# Editing a nanobody against 3-oxoacyl-[acyl-carrier-protein] reductase

The target is 3-oxoacyl-[acyl-carrier-protein] reductase from *Sporosarcina newyorkensis*.

Target sequence: MSRLGKLLNKVAVVTGAAQGIGARISERLLEDGATVAMLDVNFDHLEQTANKLDPLGERVLALKCDVADQTDVKNTFSTIYEKLGKIDILINNAGITRDAFLPLVKCFVRRKDTYYDLLSE

Starting nanobody, numbered sequentially rather than by an antibody scheme: QVKLEESGGGSVQAGGSLRLSCAASGHISRNYTMGWFRQVPGKEREGVARIMVRAGMIWYADSVRDRFTISQDNAKNTVYLQMNSLKLEDTAIYYCTLVADGDDDDDDDIEVWGQGTQVTVSS

The two are predicted to dock like this:
């Protein structure tokens, strides 16, 4: 716990973040000090979850994203980079099966703190 | 190699105001977060406020929200903490902090703490 949190100054992206494991991961990342971009195809539910986790809008950026749509992914990750300046952590929870996803988003994510498929089993 | 120069602080009566400053010097990557922690002797340090400088994302602890304001001067790599409506429980040592990305993806991140500035609020 040392400093404010292990993830102070980190930007994390969580896909499938509107509910379930994605929402829980997002909450834990926020508790550890991260700024979190929460992505989901169901924006209404996503916004409700984001408002519960971050009522003042200080640390969560909620964006609608269909992770099966390569154009949507590229545009969404570009938006995250423009608004937050970097992406340090990617939690891919949305169950993406397309081989092109990781190569497409790799250029936005810092190599050192990069890619986690899931924090839970 | 990154240094933090803290200023401000001191003693004030409850209800008063103080302003802390923290200037960062040295080589700093573009993506960094600055802010303050505080510590009452014998207790654990707690976060007070921070700002992710490039993105402008700001966080405050609930205990200081609406009374403290963090701001930045991008040209000087300096952040300020305006502390209004000070209470006895705000008495603590305030530490400026900076966390920055390493120069490239393989470098360790940088974490720097200031020496601390005493803030004393009296009745």
């Amino acid at each position: 716990m040392s400093r404010l949190g292990k993830l102070l100054n980190k930007v994390a992206v969580v896909t499938g973040a509107a509910q379930g494991i994605g929402a829980r991961i997002s909450e834990r990342l926020l508790e550890d000090g991260a700024t979190v971009a929460m992505l989901d195809v169901n924006f209404d539910h996503l916004e409700q979850t984001a408002n519960k986790l971050d009522p003042l809008g200080e640390r969560v950026l909620a964006l609608k994203c269909d992770v099966a749509d390569q154009t949507d992914v590229k545009n969404t990750f570009s938006t995250i980079y423009e608004k937050l300046g970097k992406i340090d952590i990617l939690i891919n929870n949305a169950g993406i099966t397309r081989d092109a996803f990781l190569p497409l988003v790799k250029c936005f994510v810092r190599r050192k703190d990069t890619y986690y498929d899931l924090l839970s089993e | 190699q990154v240094k933090l120069e803290e200023s401000g602080g001191g003693s004030v009566q409850a209800g008063g105001s103080l302003r802390l400053s923290c200037a960062a010097s040295g080589h700093i990557s573009r993506n960094y977060t600055m802010g303050w922690f505080r510590q009452v002797p014998g207790k654990e340090r707690e976060g007070v406020a921070r700002i992710m400088v490039r993105a402008g994302m700001i966080w405050y602890a609930d205990s200081v929200r609406d009374r403290f304001t963090i701001s930045q001067d991008n040209a000087k790599n300096t952040v300020y903490l305006q502390m209004n409506s000070l209470k006895l429980e705000d008495t603590a040592i305030y530490y400026c902090t900076l966390v920055a990305d390493g120069d490239d993806d393989d470098d360790d991140d940088i974490e720097v703490w200031g020496q601390g500035t005493q803030v004393t609020v009296s009745s």

Every structure and binding outcome here is predicted by computation, not measured.

## The binder's CDR2 and CDR3 loops

Q: What is the expected binding outcome of giving the binder lysine in place of Arg50, threonine in place of Asp104 and glutamate in place of Asp109?

A: Probably much weaker binding, so the starting design remains the incumbent, the best so far. In it, Arg50 rests on target Leu8 and hydrogen-bonds to the backbone of target Gly33, while Asp109 pairs with target Lys10. Both edits preserve charge but alter reach. The variant cannot be placed reliably, leaving the cause open.

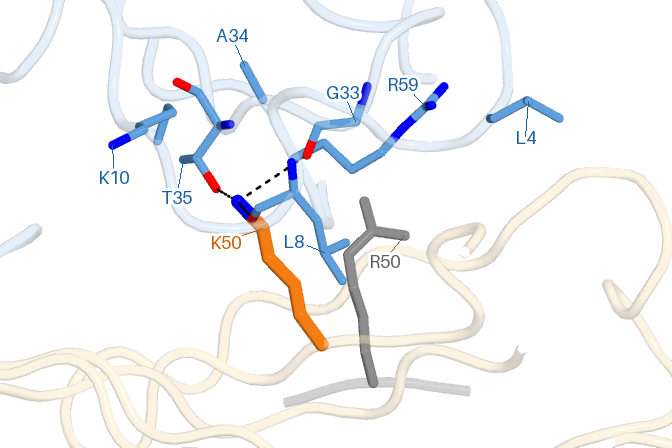
Lysine (orange) in place of Arg50 (gray), with target Leu8, Gly33 and Arg59 (blue). Only one of the repeated predictions is pictured each time, with dashes for its possible hydrogen bonds; the text counts only contacts that most of the models share.

Q: Where does a variant with leucine in place of Arg54, glutamine in place of Ala100 and tyrosine in place of Asp107 land relative to the incumbent?

A: Far below it, with no dependable predicted pose. The original residues hardly meet the target, so their contacts do not explain this.

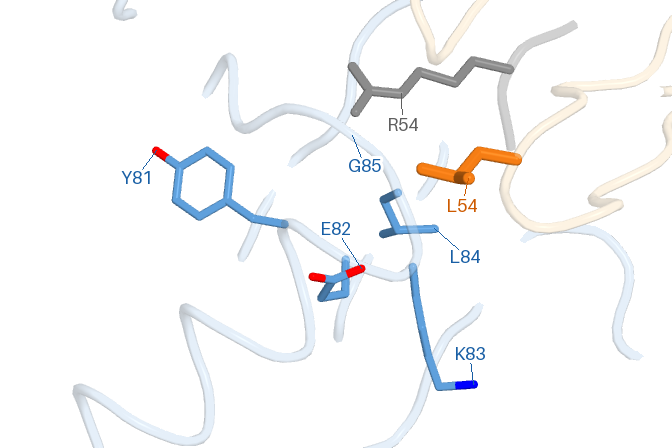
Leucine in place of Arg54, with target Leu84 and Gly85.

Q: What is the expected affinity change with lysine in place of Arg54, threonine in place of Ile58 and glutamate in place of Val99?

A: A large decrease, and docking becomes uncertain. Val99 lies against target Leu8 and Asn9, where burying a charge may be costly.

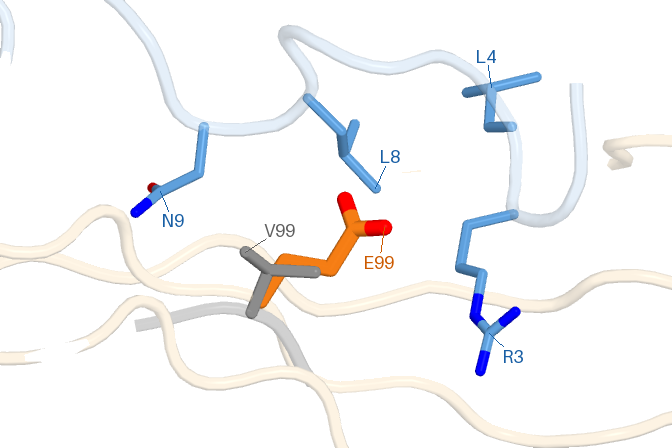
Glutamate in place of Val99, overlaid on the earlier pose, with target Leu8 and Asn9.

Q: With isoleucine in place of Val99, leucine in place of Gly102 and asparagine in place of Asp104, how does the binder compare with the incumbent?

A: It is predicted to bind worse. Position 99 loses target Leu8, and binder Asn31 and Thr33 lose backbone hydrogen bonds to target Asn9. Extra bulk in CDR3 may disturb CDR1.

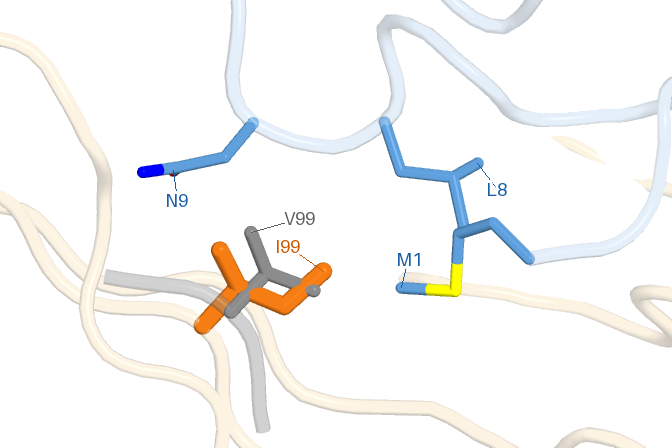
Isoleucine in place of Val99, with target Leu8 and Asn9.

## Around target Arg59

Q: Do glutamate in place of Trp59 and glutamate in place of Asp105 weaken or strengthen the binder's grip?

A: They strengthen the predicted grip, making a new incumbent. Trp59 only leaned on target Arg59, whereas Glu59 forms a salt bridge with it, despite the like charge of target Glu58 nearby. Glu105 gains a backbone hydrogen bond to target Arg111, so either edit could be responsible.

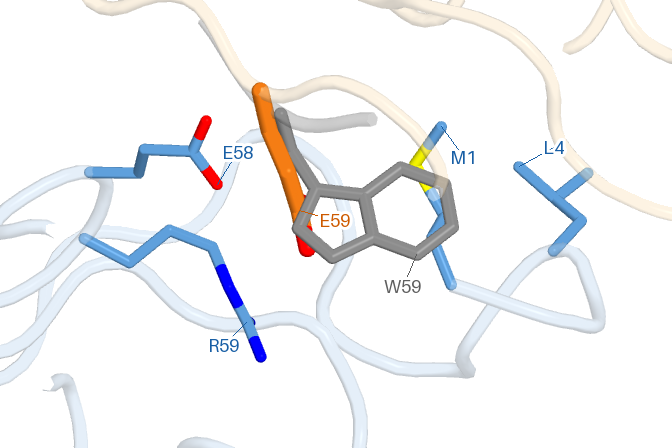
Glutamate in place of Trp59, with target Glu58 and Arg59.

Q: What is the expected binding outcome of arginine in place of Tyr32 and leucine in place of Arg50?

A: Probably greatly diminished binding, with no trustworthy pose. Leucine removes a positive charge beside target Arg59, but may sacrifice Arg50's packing there and on target Met1 and Leu8. Tyr32 only grazed target Asn9, though a new charge there could also matter.

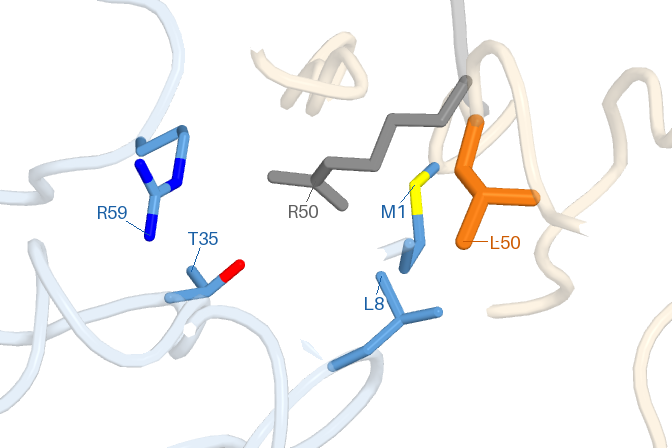
Leucine in place of Arg50, with target Met1, Leu8 and Arg59.

Q: Where does the binder land with aspartate in place of Arg50, asparagine in place of Arg54 and tryptophan in place of Glu59?

A: Above the incumbent in predicted binding, and all three edits carry forward. Asp50 turns likely repulsion into salt bridges with target Arg3 and Arg59. The restored Trp59 gives up a salt bridge but covers target Met1, Arg3, Glu58 and Arg59, while Asn54 makes scant contact. Position 50 may be the better home for an acid.

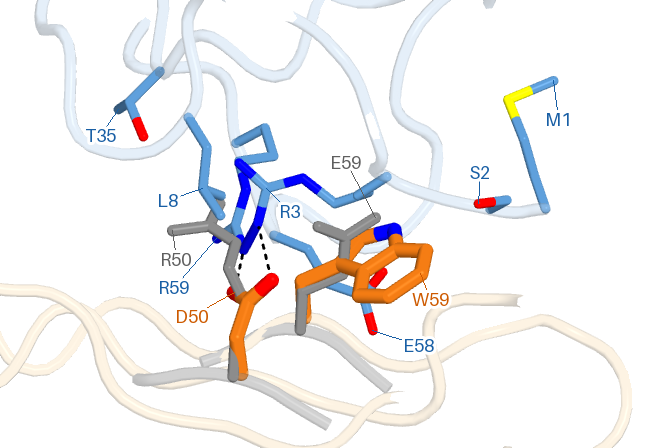
Tryptophan in place of Glu59 and aspartate in place of Arg50, with target Arg3, Glu58 and Arg59.

## Around target Asn9 and Lys10

Q: What affinity change is expected from threonine in place of Ile28, arginine in place of Met52 and methionine in place of Ile58?

A: None to speak of, so the incumbent stays. Met52 lay against target Asn9 and Val11; Arg52 hydrogen-bonds to the target backbone at Asn9 and Leu84. Binder Ala55 and Met57 lose their packing on that leucine, perhaps cancelling the gain.

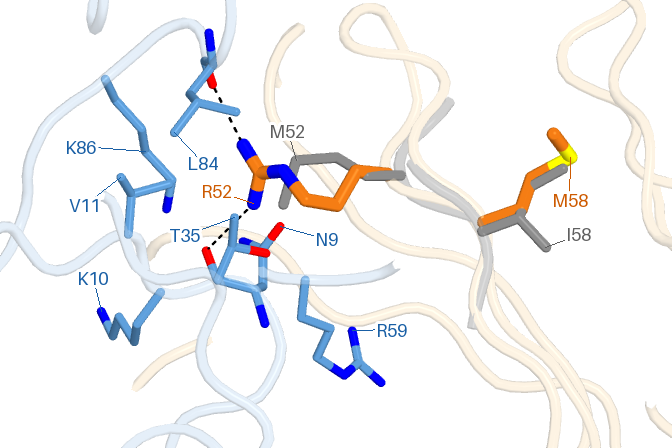
Arginine in place of Met52 and methionine in place of Ile58, with target Asn9, Val11 and Leu84.

Q: With arginine in place of Asp50 and glutamate in place of Val99, how does binding compare?

A: It is predicted to be far worse, without a settled pose. The edits remove the acid paired with target Arg3 and Arg59 and the nonpolar side chain against target Leu8. Both rounds with Glu99 lose the pose, which casts suspicion on it.

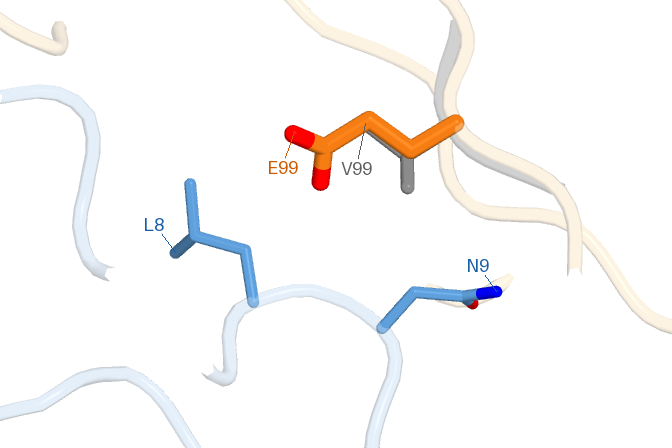
Glutamate in place of Val99, with target Leu8 and Asn9.

Q: Do leucine in place of Ile58 and asparagine in place of Asp101 loosen or tighten the grip?

A: They loosen the modelled grip greatly. Asp101 forms salt bridges with target Lys10, Lys86 and Arg110. Asparagine is similar in size and hydrogen-bonds to target Asn9 and Lys86, but is neutral. Position 58 only brushes the target either way, so the lost charge is the likelier cause.

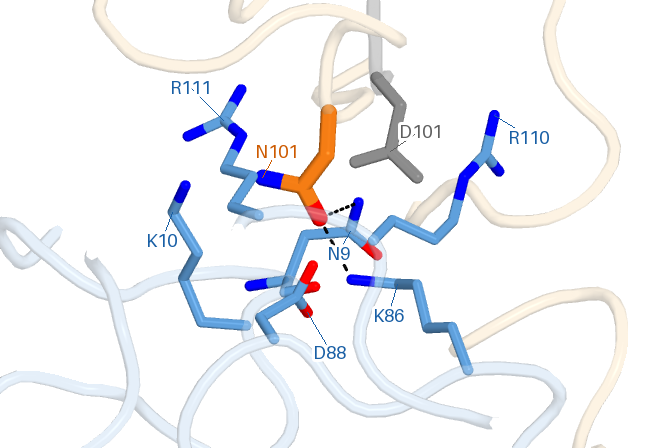
Asparagine in place of Asp101, with target Lys10, Lys86 and Arg110.

Q: What binding outcome is expected from valine in place of Thr33, phenylalanine in place of Asp50 and proline in place of Asp101?

A: Probably far weaker binding, and no convincing complex emerges. Valine lacks threonine's hydroxyl for bonding to target Asn9, and both salt-bridging aspartates are gone. Any of these losses could matter.

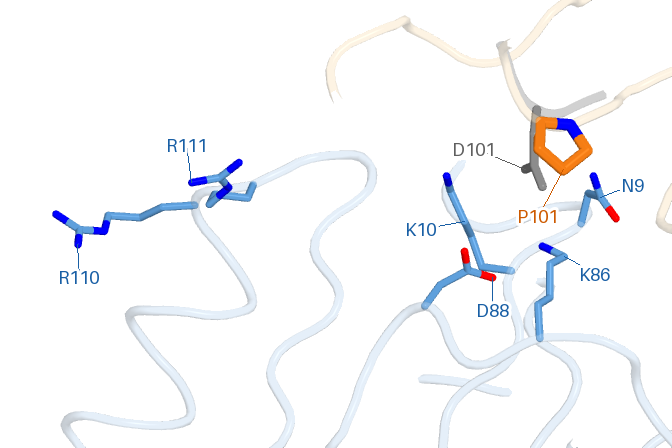
Proline in place of Asp101, with target Lys10, Lys86 and Arg110.

## Between target Arg3, Leu8 and Arg59

Q: Where does the binder land with tryptophan in place of each of Arg30, Asp50 and Val99?

A: Far below the incumbent in predicted binding. Every ring finds a surface: Trp30 on target Gly85, Trp50 on target Leu8 and Arg59, and Trp99 on the same leucine. That packing apparently cannot repay Asp50's salt bridges and Val99's backbone hydrogen bond to target Asn9.

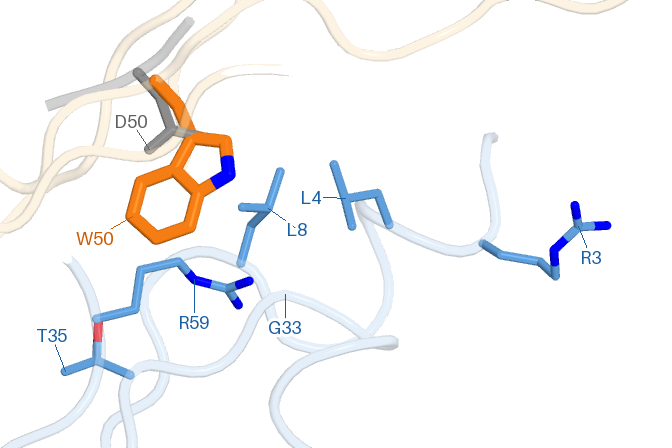
Tryptophan in place of Asp50, with target Arg3, Leu8 and Arg59.

Q: What is the expected affinity change with arginine in place of Asp50 and aspartate in place of Glu105?

A: A decrease. Asp105 gains a salt bridge with target Arg111, but Arg50 trades the aspartate's salt bridges for contact with target Leu8 and a like charge beside target Arg59. This charge reversal plausibly dominates.

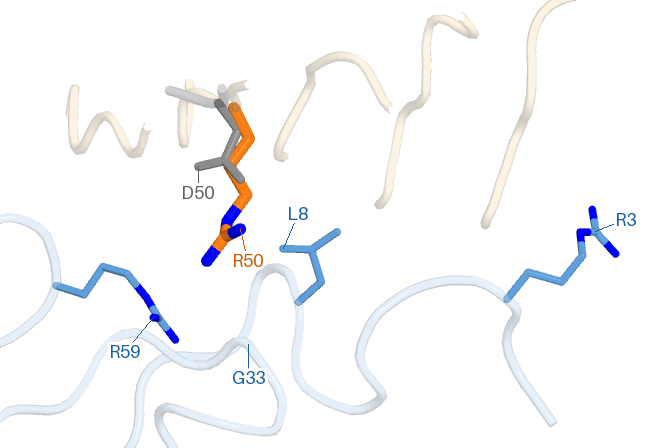
Arginine in place of Asp50, with target Arg3, Leu8 and Arg59.

Q: Given alanine in place of Thr33, valine in place of Ile58 and tyrosine in place of Trp59, how does the binder compare?

A: It is computed to bind far worse. Ala33 loses the hydrogen bonds to target Asn9 and the contact with target Leu8. The smaller Tyr59 ring keeps target Glu58 and Arg59 but misses Met1 and Arg3. This round cannot separate those losses.

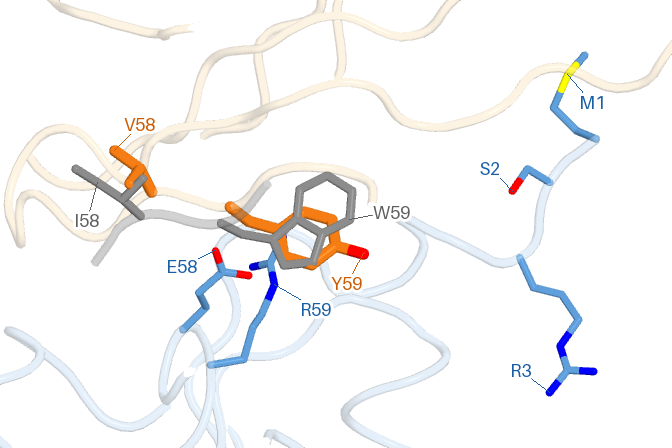
Tyrosine in place of Trp59 and valine in place of Ile58, with target Met1, Arg3, Glu58 and Arg59.

Q: Do isoleucine in place of Tyr32 and serine in place of Asp50 weaken or strengthen the grip?

A: They weaken the predicted grip sharply. Position 32 stays marginal, while Ser50 forms no salt bridges and only skims target Leu4 and Leu8. A small polar group seems no substitute for the charge.

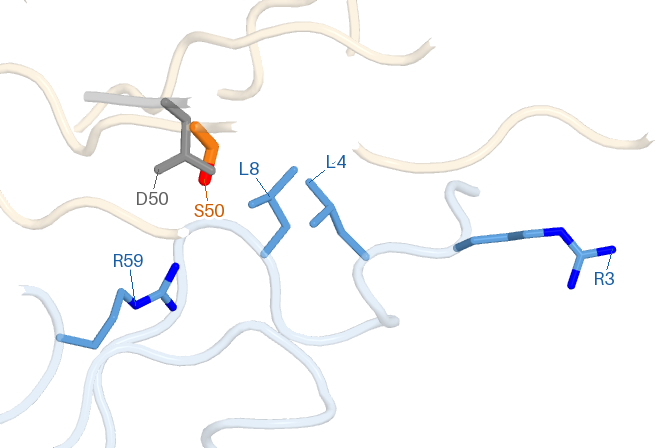
Serine in place of Asp50, with target Arg3, Leu4, Leu8 and Arg59.

## Around target Lys10, Thr35 and Leu84

Q: What is the expected binding outcome of glycine in place of Ala55, threonine in place of Glu105 and asparagine in place of Asp109?

A: Probably diminished binding. Glycine lacks the methyl that met target Leu84, and Thr105 scarcely reaches target Arg111. Asn109 exchanges a salt bridge with target Lys10 for hydrogen bonds to that lysine and the target's Leu8 backbone. Each change may contribute.

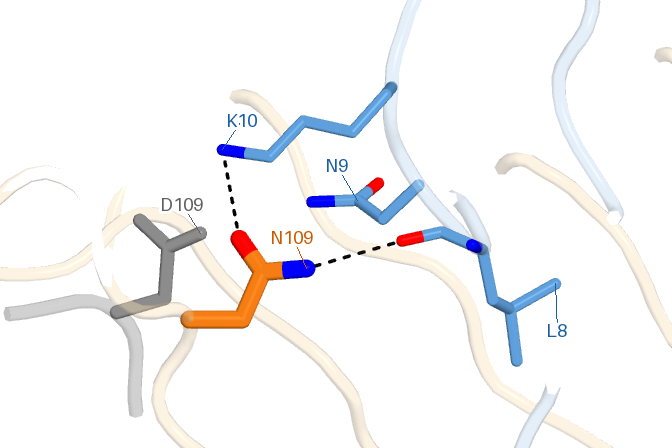
Asparagine in place of Asp109, with target Leu8, Asn9 and Lys10.

Q: Where does the binder land with arginine in place of Met52, asparagine in place of Gly56 and methionine in place of Ile58?

A: Above the incumbent in predicted binding, so these edits are kept. Position 52 leaves target Val11 and now hydrogen-bonds to target Thr35 and the backbone of Asn9 and Lys10, although target Lys86 is close. Binder Ala55 keeps its hold on target Leu84.

Arg52 and Met58 brought no gain earlier, when accompanied by Thr28 instead of Asn56. Neither companion steadily touches the target, so the difference may be indirect, perhaps through loop shape.

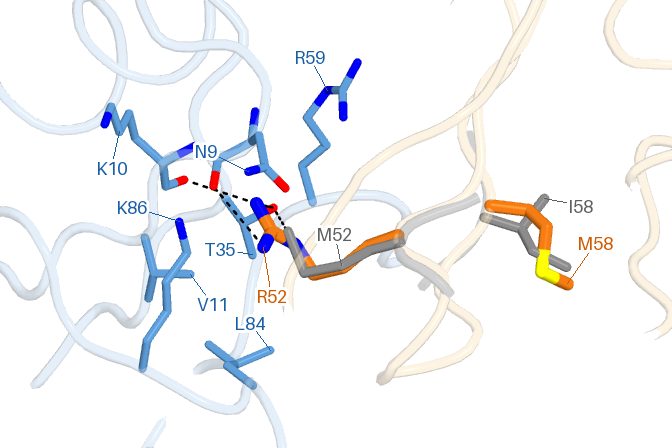
Arginine in place of Met52 and methionine in place of Ile58, with target Asn9, Lys10, Thr35 and Lys86.

## The whole interface

The best design carries Asp50, Arg52, Asn54, Asn56, Met58 and Glu105. Its interface is confidently modelled, and it is predicted to bind far better than the start.

Final sequence: QVKLEESGGGSVQAGGSLRLSCAASGHISRNYTMGWFRQVPGKEREGVADIRVNANMMWYADSVRDRFTISQDNAKNTVYLQMNSLKLEDTAIYYCTLVADGDDEDDDDIEVWGQGTQVTVSS

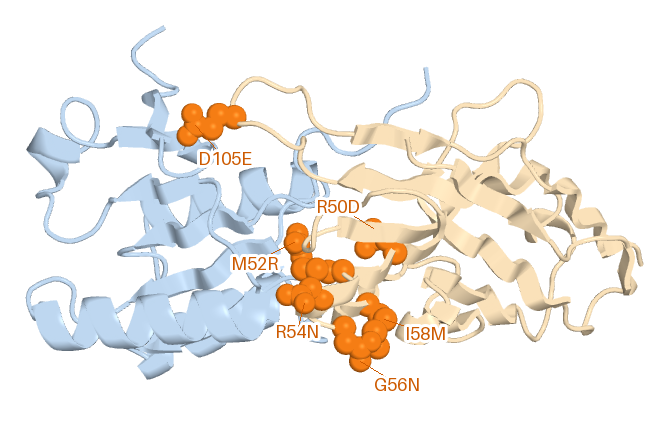
The final complex, with the target pale blue, the binder pale orange and side chains that differ from the start as orange spheres.

The predictions favor acids facing the target's basic residues: binder Asp50 at target Arg59, Asp101 at target Lys10 and Lys86, and, less certainly, Asp109 at target Lys10. Against target Leu8 and Asn9, they favor compact side chains, a hydrogen-bonding Thr33 and a nonpolar Val99, alongside Asn31's backbone hydrogen bond. They also lean toward a broad Trp59 ring over target Glu58 and Arg59, a small Ala55 on target Leu84 and, in a suitable loop, a long hydrogen-bond donor at binder position 52.

Because the edits come in groups, each preference is an inference. With that caution, the predictions argue against neutralizing Asp50 or Asp101, adding charge or bulk at Val99, and removing the hydroxyl of Thr33.